# Design review: a 63-residue minibinder against a class F sortase

The target is a class F sortase from Cellulosimicrobium, possibly one domain of it. Sortases are bacterial enzymes that join proteins to one another or to the cell surface.

Target sequence: MPVRPARDVPSPPPPAPARVVVGDLGIDLPVEPAGVDPEGRMALPGSGDVAAWYRFGPAPASPTGTTLVAAHVDDPDGVGPFGRLREITTGASVDVVDATGTSYTYTVTDIRSIAKPDVPLDALFDRDGERRLVLVTCGGRWDAERRSYSDNVVVTAVPAR

The site combines a greasy patch (Y54, F56, L68, A70, L121, F125, V136) with a polar rim that includes R41, R55, K116, D122 and R127. A loop from V36 to L44 runs along one side. Every structure and every outcome below was computed; nothing was measured at the bench.

Starting binder sequence: SVRELLSNFEFSDAQLKVIERKAAKDPKFRKFLEKLEHRSELNAEEAWDYIAENFPLVEILLQ

Backbone model:
Amino acid sequence: MPVRPARDVPSPPPPAPARVVVGDLGIDLPVEPAGVDPEGRMALPGSGDVAAWYRFGPAPASPTGTTLVAAHVDDPDGVGPFGRLREITTGASVDVVDATGTSYTYTVTDIRSIAKPDVPLDALFDRDGERRLVLVTCGGRWDAERRSYSDNVVVTAVPAR
Amino acid sequence: SVRELLSNFEFSDAQLKVIERKAAKDPKFRKFLEKLEHRSELNAEEAWDYIAENFPLVEILLQ
């Protein structure tokens, strides 16, 4: 009998997020994977019209941990859609659609503007805790000398179910 | 000593500073670097991503 090699492995990684939608704010953005640049920053696309998913962390289908999605608050063309993120309220819905077309709905449970030195990075990059979505953008005061915002706006959402 | 552990990788000075700061704060990370030292098949880019797959490297979430 003809025999094909048995290659039942590897298990595929969870599908990457492809879109993030916050209907209450009119946010509907494509999502691209992002790594870490040499200076220890999340390597975001240059446009505020494209969100970034931290590709070394959990995805929506992952069994545990935080799916982290970030976008610039603005770019040279102006304030981007995540500029409105600070207006979100607890109880609001966030949808993430993955690369296969599967939609995941989350309910916002916490919104904070946190000064950058105080951002709890270990918690936001958690891989082992309960599944959640975190949306991040810049906020607070603009520091022209550092060319940066003082804060991150951090929105935490849990699976709707 | 972190630089000595990682001398086989061609990390930039910026990358080494990130790694040094994290190692100073996290003993588990310091131990992980001892294992990384033995992964001589990885180039610097692969090693950087391998670190990020195992430990949070991000120090500045957004600028």

The starting binder met this site with helix 2, helix 4 and the loop at its C-terminal end, residues 56 to 63. It was the first incumbent.

## D49E + V58K + E59M

D49, on helix 4, formed a salt bridge with the target's R55 and packed on F56. In the end loop, V58 packed on V36, Y54 and F125, while E59 paired backbone to backbone with G40. This candidate changed all three.

Predicted affinity fell sharply, and the incumbent stayed. The model settled on no reliable placement, so there were no new contacts to read. One likely problem was V58K, which put a charge where a greasy side chain had sat among greasy neighbors.

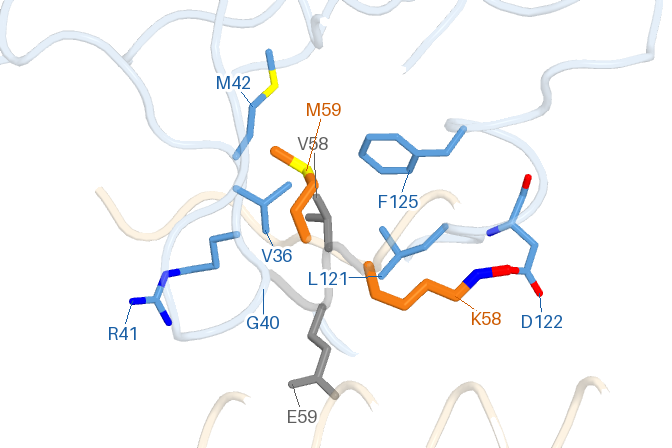
V58K and E59M near the target's V36, G40, R41, M42, L121, D122 and F125, with the old side chains gray, the new ones orange and the target's residues blue. In every panel, a dashed line is a polar contact in that particular model; only those that persist from model to model count as bonds in the text.

## E53H + L62I + Q63A

E53, on helix 4, packed on F56, and its backbone hydrogen-bonded to R127. L62 packed on L44, A70, V136, T137 and C138. Q63, the last residue, reached R41 with its side chain and K116 with its backbone.

Computed binding was about level, so none of the swaps was carried forward. H53 kept both of E53's contacts, and I62 kept L62's packing while adding a backbone hydrogen bond to K116. A63 still packed on R41 but lost the side-chain hydrogen bond. Leucine and isoleucine are alike in size and greasiness, which may be why little changed at 62.

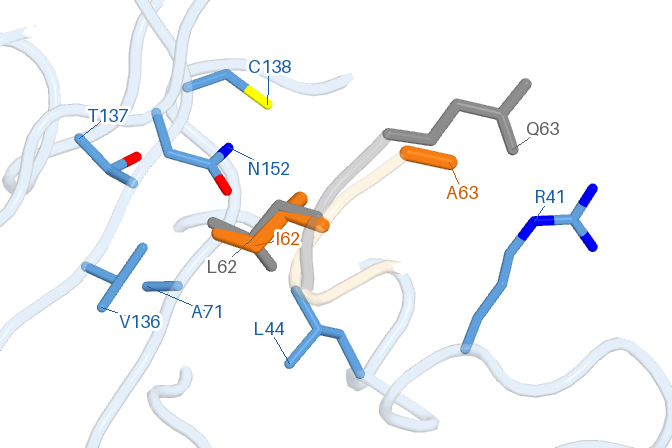
L62I and Q63A beside the target's R41, L44, A71, V136, T137, C138 and N152.

## L62Q

Here L62 changed alone, trading a greasy side chain for a polar one of similar length.

Predicted binding again came out about the same, and the incumbent stayed. Q62 left L62's greasy neighbors and packed on R41 instead, while Q63 lost its hydrogen bond to R41. L61 gained packing on L121. These gains and losses may have roughly offset each other, though the contacts don't settle it.

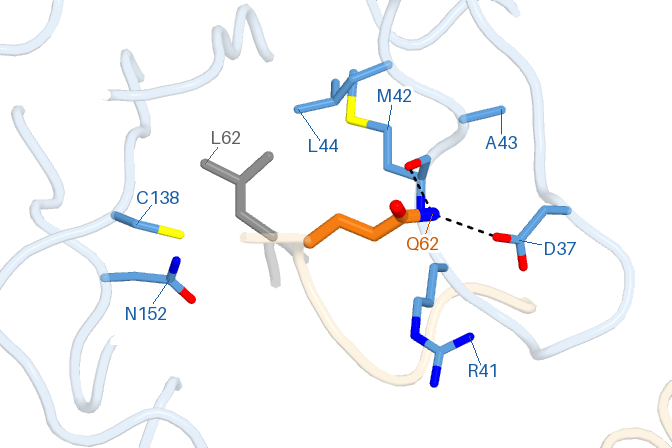
L62Q with the target's D37, R41, M42, A43, L44, C138 and N152.

## D49R

This candidate returned to D49, the partner of R55 and neighbor of F56, and reversed its charge.

Computed binding went down by a large margin, so D49 was kept. Again no dependable pose emerged. The likely reason is charge: an arginine here would face R55, and like charges repel.

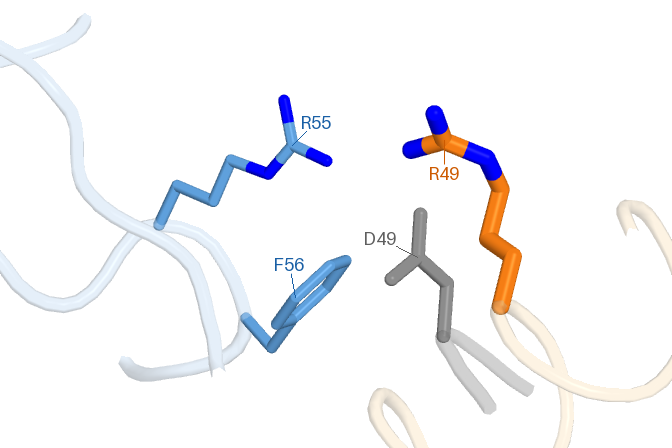
D49R facing the target's R55 and F56.

## A52M + E53A + L61K

A52 and E53, neighbors on helix 4, both packed on F56 and hydrogen-bonded to R127 through their backbones. L61, in the end loop, packed on F125 and V136.

Predicted affinity dropped a long way, and the incumbent was unchanged. The model gave no trustworthy placement, so the three effects can't be separated. L61K is a plausible contributor, since it offered a charged side chain to a greasy surface.

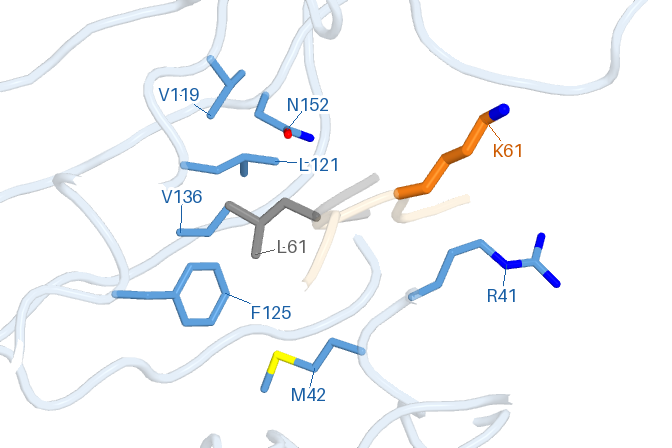
L61K near the target's R41, M42, V119, L121, F125, V136 and N152.

## W48N + P56F + V58I

W48, on helix 4, hydrogen-bonded to the backbone of V36 and packed on D37 and P38. P56, where the end loop begins, made only slight contact with F125. V58 sat against V36, Y54 and F125.

Predicted binding was weaker, and all three swaps were dropped. N48 kept the hydrogen bond to V36 but lost the packing on D37 and P38. F56 packed on L121 and F125, and I58 touched more of the greasy patch than V58 had. Even so, the backbone hydrogen bonds from A52 and E53 to R127 disappeared, as did I60's with M42. Asparagine's lack of a broad aromatic face may have mattered, but the swaps came together.

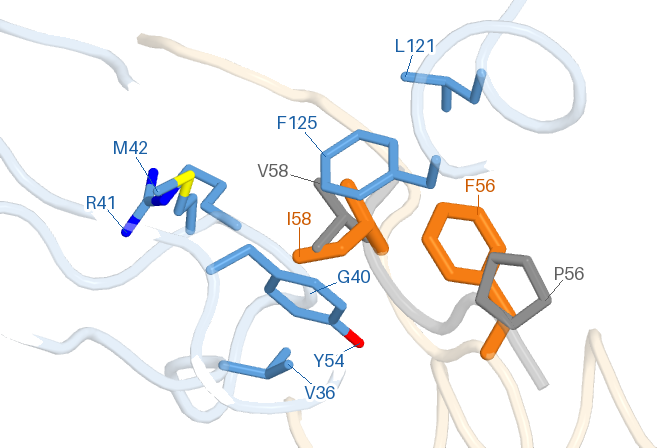
V58I and P56F around the target's V36, G40, R41, M42, Y54, L121 and F125.

## E37P + L61I + L62N

E37, on helix 3, had no steady contact with the target. L61 packed on F125 and V136, and L62 on L44, A70, V136, T137 and C138.

Predicted affinity rose, and this candidate became the incumbent, carrying P37, I61 and N62 forward. I61 now also reached L68 and L121. N62 packed on L44, T137 and C138, and its side chain hydrogen-bonded to N152 and to the backbone of A71; its own backbone bonded to K116. K22, on helix 2, gained a salt bridge with D122, while Q63 lost its bond to R41. Asparagine's polar side chain could make hydrogen bonds that leucine's could not, though this candidate doesn't show which swap helped.

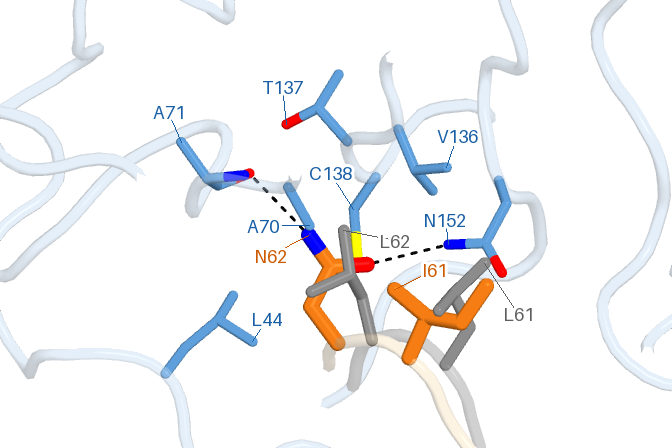
L62N and L61I with the target's L44, A70, A71, V136, T137, C138 and N152.

## V58I + E59R + I61W

In the new incumbent, V58 packed on V36, M42, Y54 and F125, E59 kept its backbone pairing with G40, and I61 packed on L68, L121, F125 and V136.

Computed binding went down steeply, so the incumbent held. I58 stayed among V58's neighbors and added R41, and R59 paired through its backbone with both G40 and M42. W61, however, left L68, F125 and V136 for K116, V119 and N152, keeping only L121. K22's salt bridge and I60's pairing with G40 were lost as well. Tryptophan was probably too bulky for isoleucine's place.

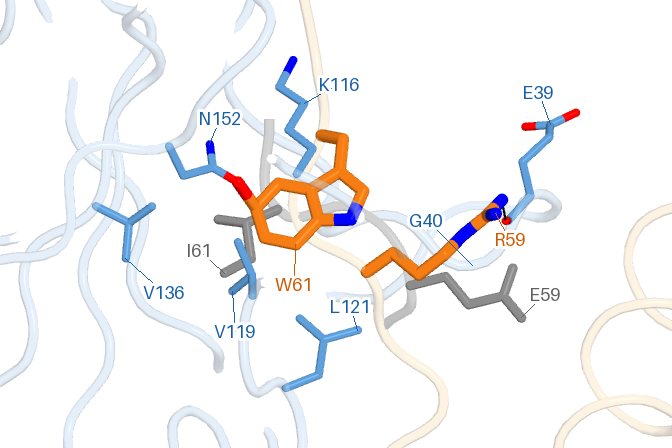
I61W and E59R near the target's E39, G40, K116, V119, L121, V136 and N152.

## V18M + K22H + N62Q

On helix 2, V18 packed on E39 and K22 formed the salt bridge with D122. In the end loop, N62 held the packing and hydrogen bonds described when it came in.

Predicted binding was much weaker, and nothing was carried forward. M18 moved to G40, and H22 had no steady contact. Q62 kept most of N62's contacts but hydrogen-bonded to T137 rather than N152. Q15 lost its backbone pairing with P38, and Q63 its pairing with Y149. Histidine is shorter than lysine and mostly uncharged at neutral pH, which may explain the lost salt bridge; the overall drop has no single clear cause.

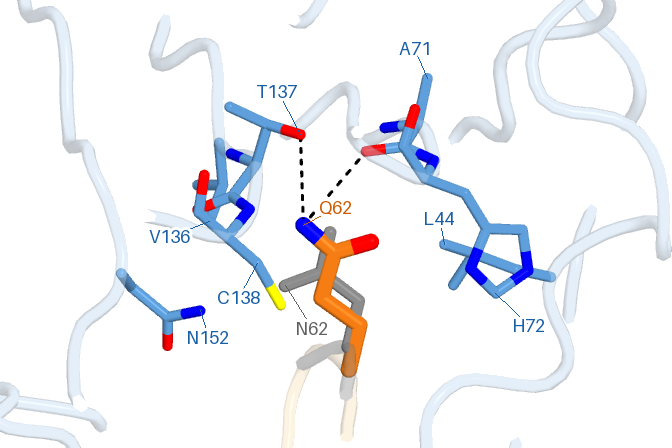
N62Q beside the target's L44, A71, H72, V136, T137, C138 and N152.

## E59D

E59 touched the target through its backbone, paired with G40. Aspartate kept the charge on a shorter side chain.

Predicted affinity fell, and E59 stayed. D59 kept the pairing and also packed on G40, but K22's salt bridge with D122 was gone. The shorter side chain may suit this spot less well, though the local contacts don't show why.

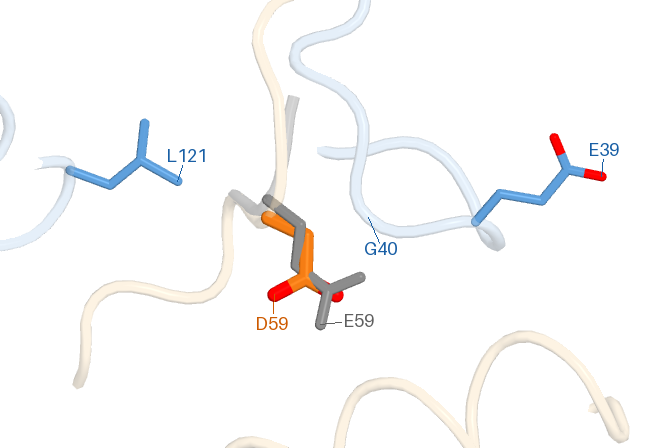
E59D with the target's E39, G40 and L121.

## I61L

I61 packed on L68, L121, F125 and V136. Leucine has the same number of atoms, but branches farther from the backbone.

Computed binding went down, and I61 was kept. L61 packed on M42, L121, F125 and V136, and its backbone bonded to N152. K22's salt bridge was lost, along with Q63's backbone bonds to K116 and Y149. Since greasiness barely changed, side-chain shape is the likelier cause.

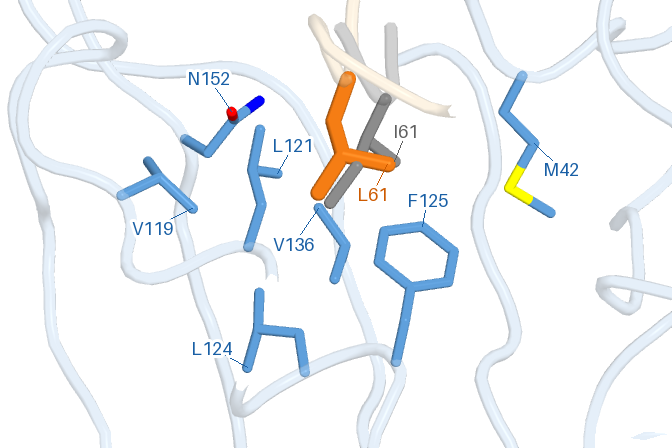
I61L among the target's M42, V119, L121, L124, F125, V136 and N152.

## I61M

The same isoleucine was next replaced by methionine, which is greasy, unbranched and flexible.

Predicted binding was weaker here too, leaving the incumbent in place. M61 kept all of I61's packing and added M42 and a backbone bond to N152, yet the same contacts from K22 and Q63 vanished. More packing at 61 evidently did not make up for whatever was lost, and again shape may be the reason.

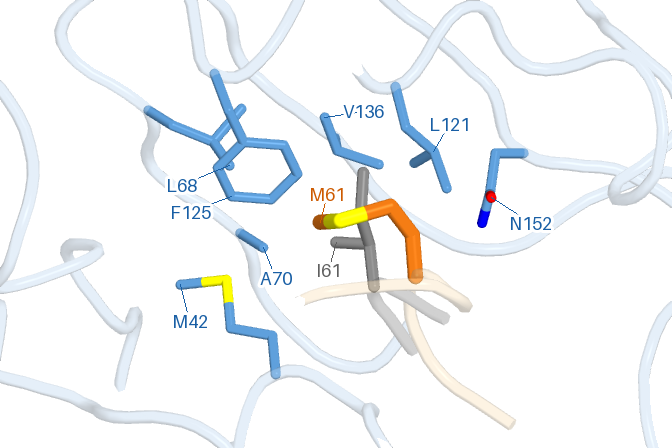
I61M near the target's M42, L68, A70, L121, F125, V136 and N152.

## Q15K + E53D + E59S

Q15, on helix 2, packed on P38 and paired with it backbone to backbone. E53 packed on F56, and E59 paired with G40.

Predicted affinity fell heavily, so all three swaps were left behind. K15 still packed on P38 but lost the pairing. D53 kept F56 and showed a backbone bond to R127. S59 kept the pairing and added a side-chain hydrogen bond to G40's backbone. Elsewhere, K22's salt bridge and W48's packing on P38 were lost. The weaker hold on P38 may have contributed, but the contacts don't single out one swap.

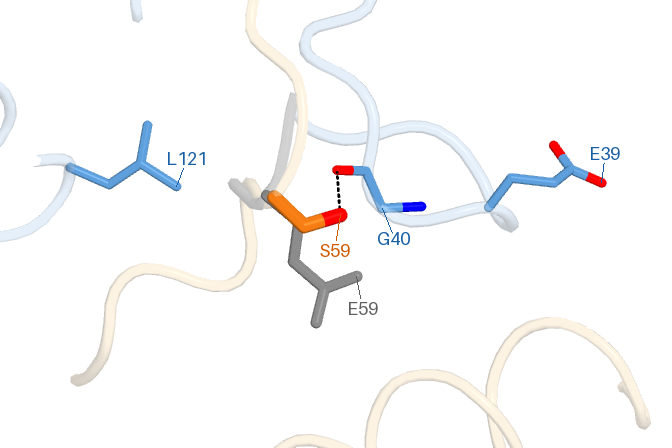
E59S with the target's E39, G40 and L121.

## P56Q

P56 packed on F125. Glutamine brought a longer, polar side chain to the same spot.

Predicted binding was stronger, and Q56 joined P37, I61 and N62 in the incumbent. Q56 kept the packing on F125 and hydrogen-bonded to D122, while I61 no longer packed on L68. As the only swap, P56Q accounts for the gain, and the likely reason is that glutamine can hydrogen-bond to D122 where proline's side chain cannot.

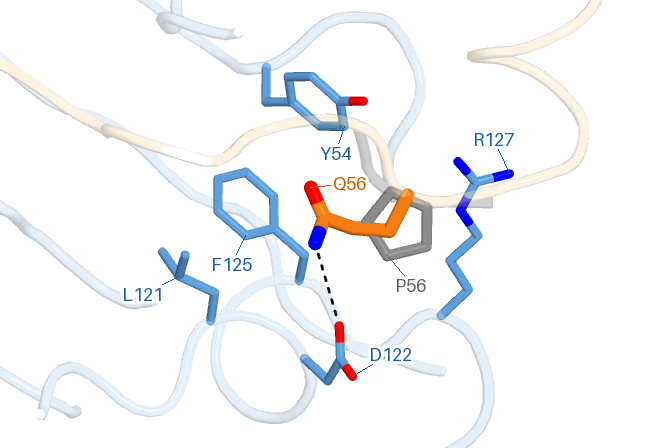
P56Q near the target's Y54, L121, D122, F125 and R127.

## E59D again

With Q56 in place, E59 was once more shortened to aspartate. Its contact was still the backbone pairing with G40.

Computed binding went down again, and E59 remained. The pairing survived and no other contact changed, so the contacts don't explain the loss.

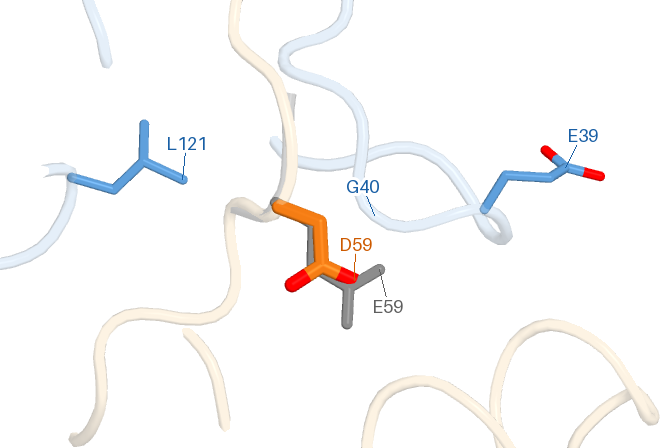
E59D, on the later incumbent, with the target's E39, G40 and L121.

## A14Y + D49V + Q56R

A14, on helix 2, packed on E39. D49 held its salt bridge with R55 and packed on F56, and Q56 had its hydrogen bond to D122 and packing on F125.

Predicted affinity fell by a wide margin, and the incumbent stood. The whole binder shifted. Y14 packed on P38 and E39 and hydrogen-bonded to E39, while R56 turned to the backbones of K116, P117 and V119. V49 still packed on F56 but, having no charge, could not pair with R55. That loss is a likely contributor, though the swaps came together.

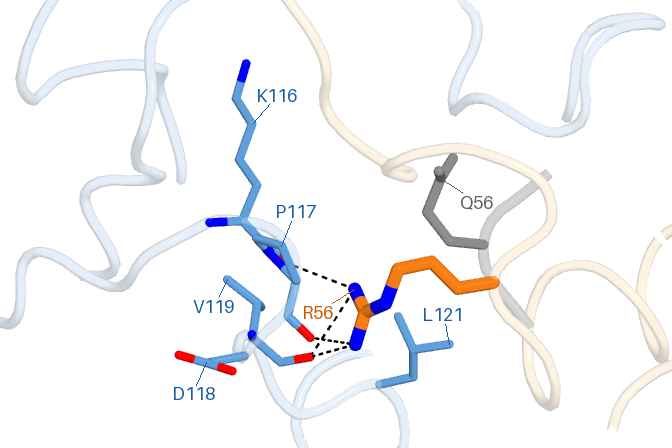
Q56R with the target's K116, P117, D118, V119 and L121, the old binder laid onto the new pose.

## The final design

The overall best was the incumbent carrying E37P, L61I, L62N and P56Q. Its predicted affinity was far higher than the starting design's.

Final binder sequence: SVRELLSNFEFSDAQLKVIERKAAKDPKFRKFLEKLPHRSELNAEEAWDYIAENFQLVEIINQ

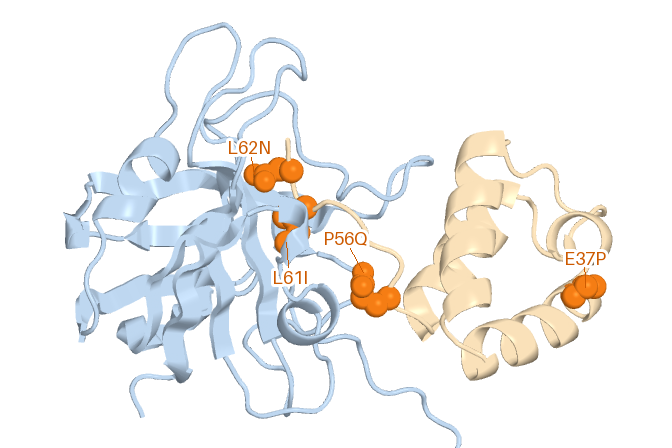
The whole final complex, with the target pale blue, the binder pale orange and the side chains that differ from the start as orange spheres.

## What this target wants from a binder

The predictions favor an acidic residue at 49 to pair with the target's R55. Aspartate served throughout; arginine alone was far worse, and glutamate and valine failed only in company. Nearby, A52 and E53 lie against F56 and bond to R127 through their backbones, and W48 covers P38; the evidence on changing these three is mixed with other swaps.

In the end loop, position 61 should be greasy and, by these predictions, isoleucine: leucine and methionine were each worse alone, while tryptophan and lysine appeared in much weaker candidates. Position 58 also faces the greasy patch, so a small greasy residue such as valine is the safe choice. Position 56 favors glutamine, which can reach D122 while still touching F125. Glutamate is favored at 59, where aspartate was worse twice, for reasons the contacts leave open.

Position 62 tolerated leucine or glutamine in the starting design. Asparagine came in with a gain it shared with two other swaps, so its own value is unproven. On helix 2, Q15's backbone pairing with P38 looks worth protecting.

The main things to avoid are a positive charge facing R55, charged side chains aimed at the greasy patch, and the assumption that more packing means stronger predicted binding.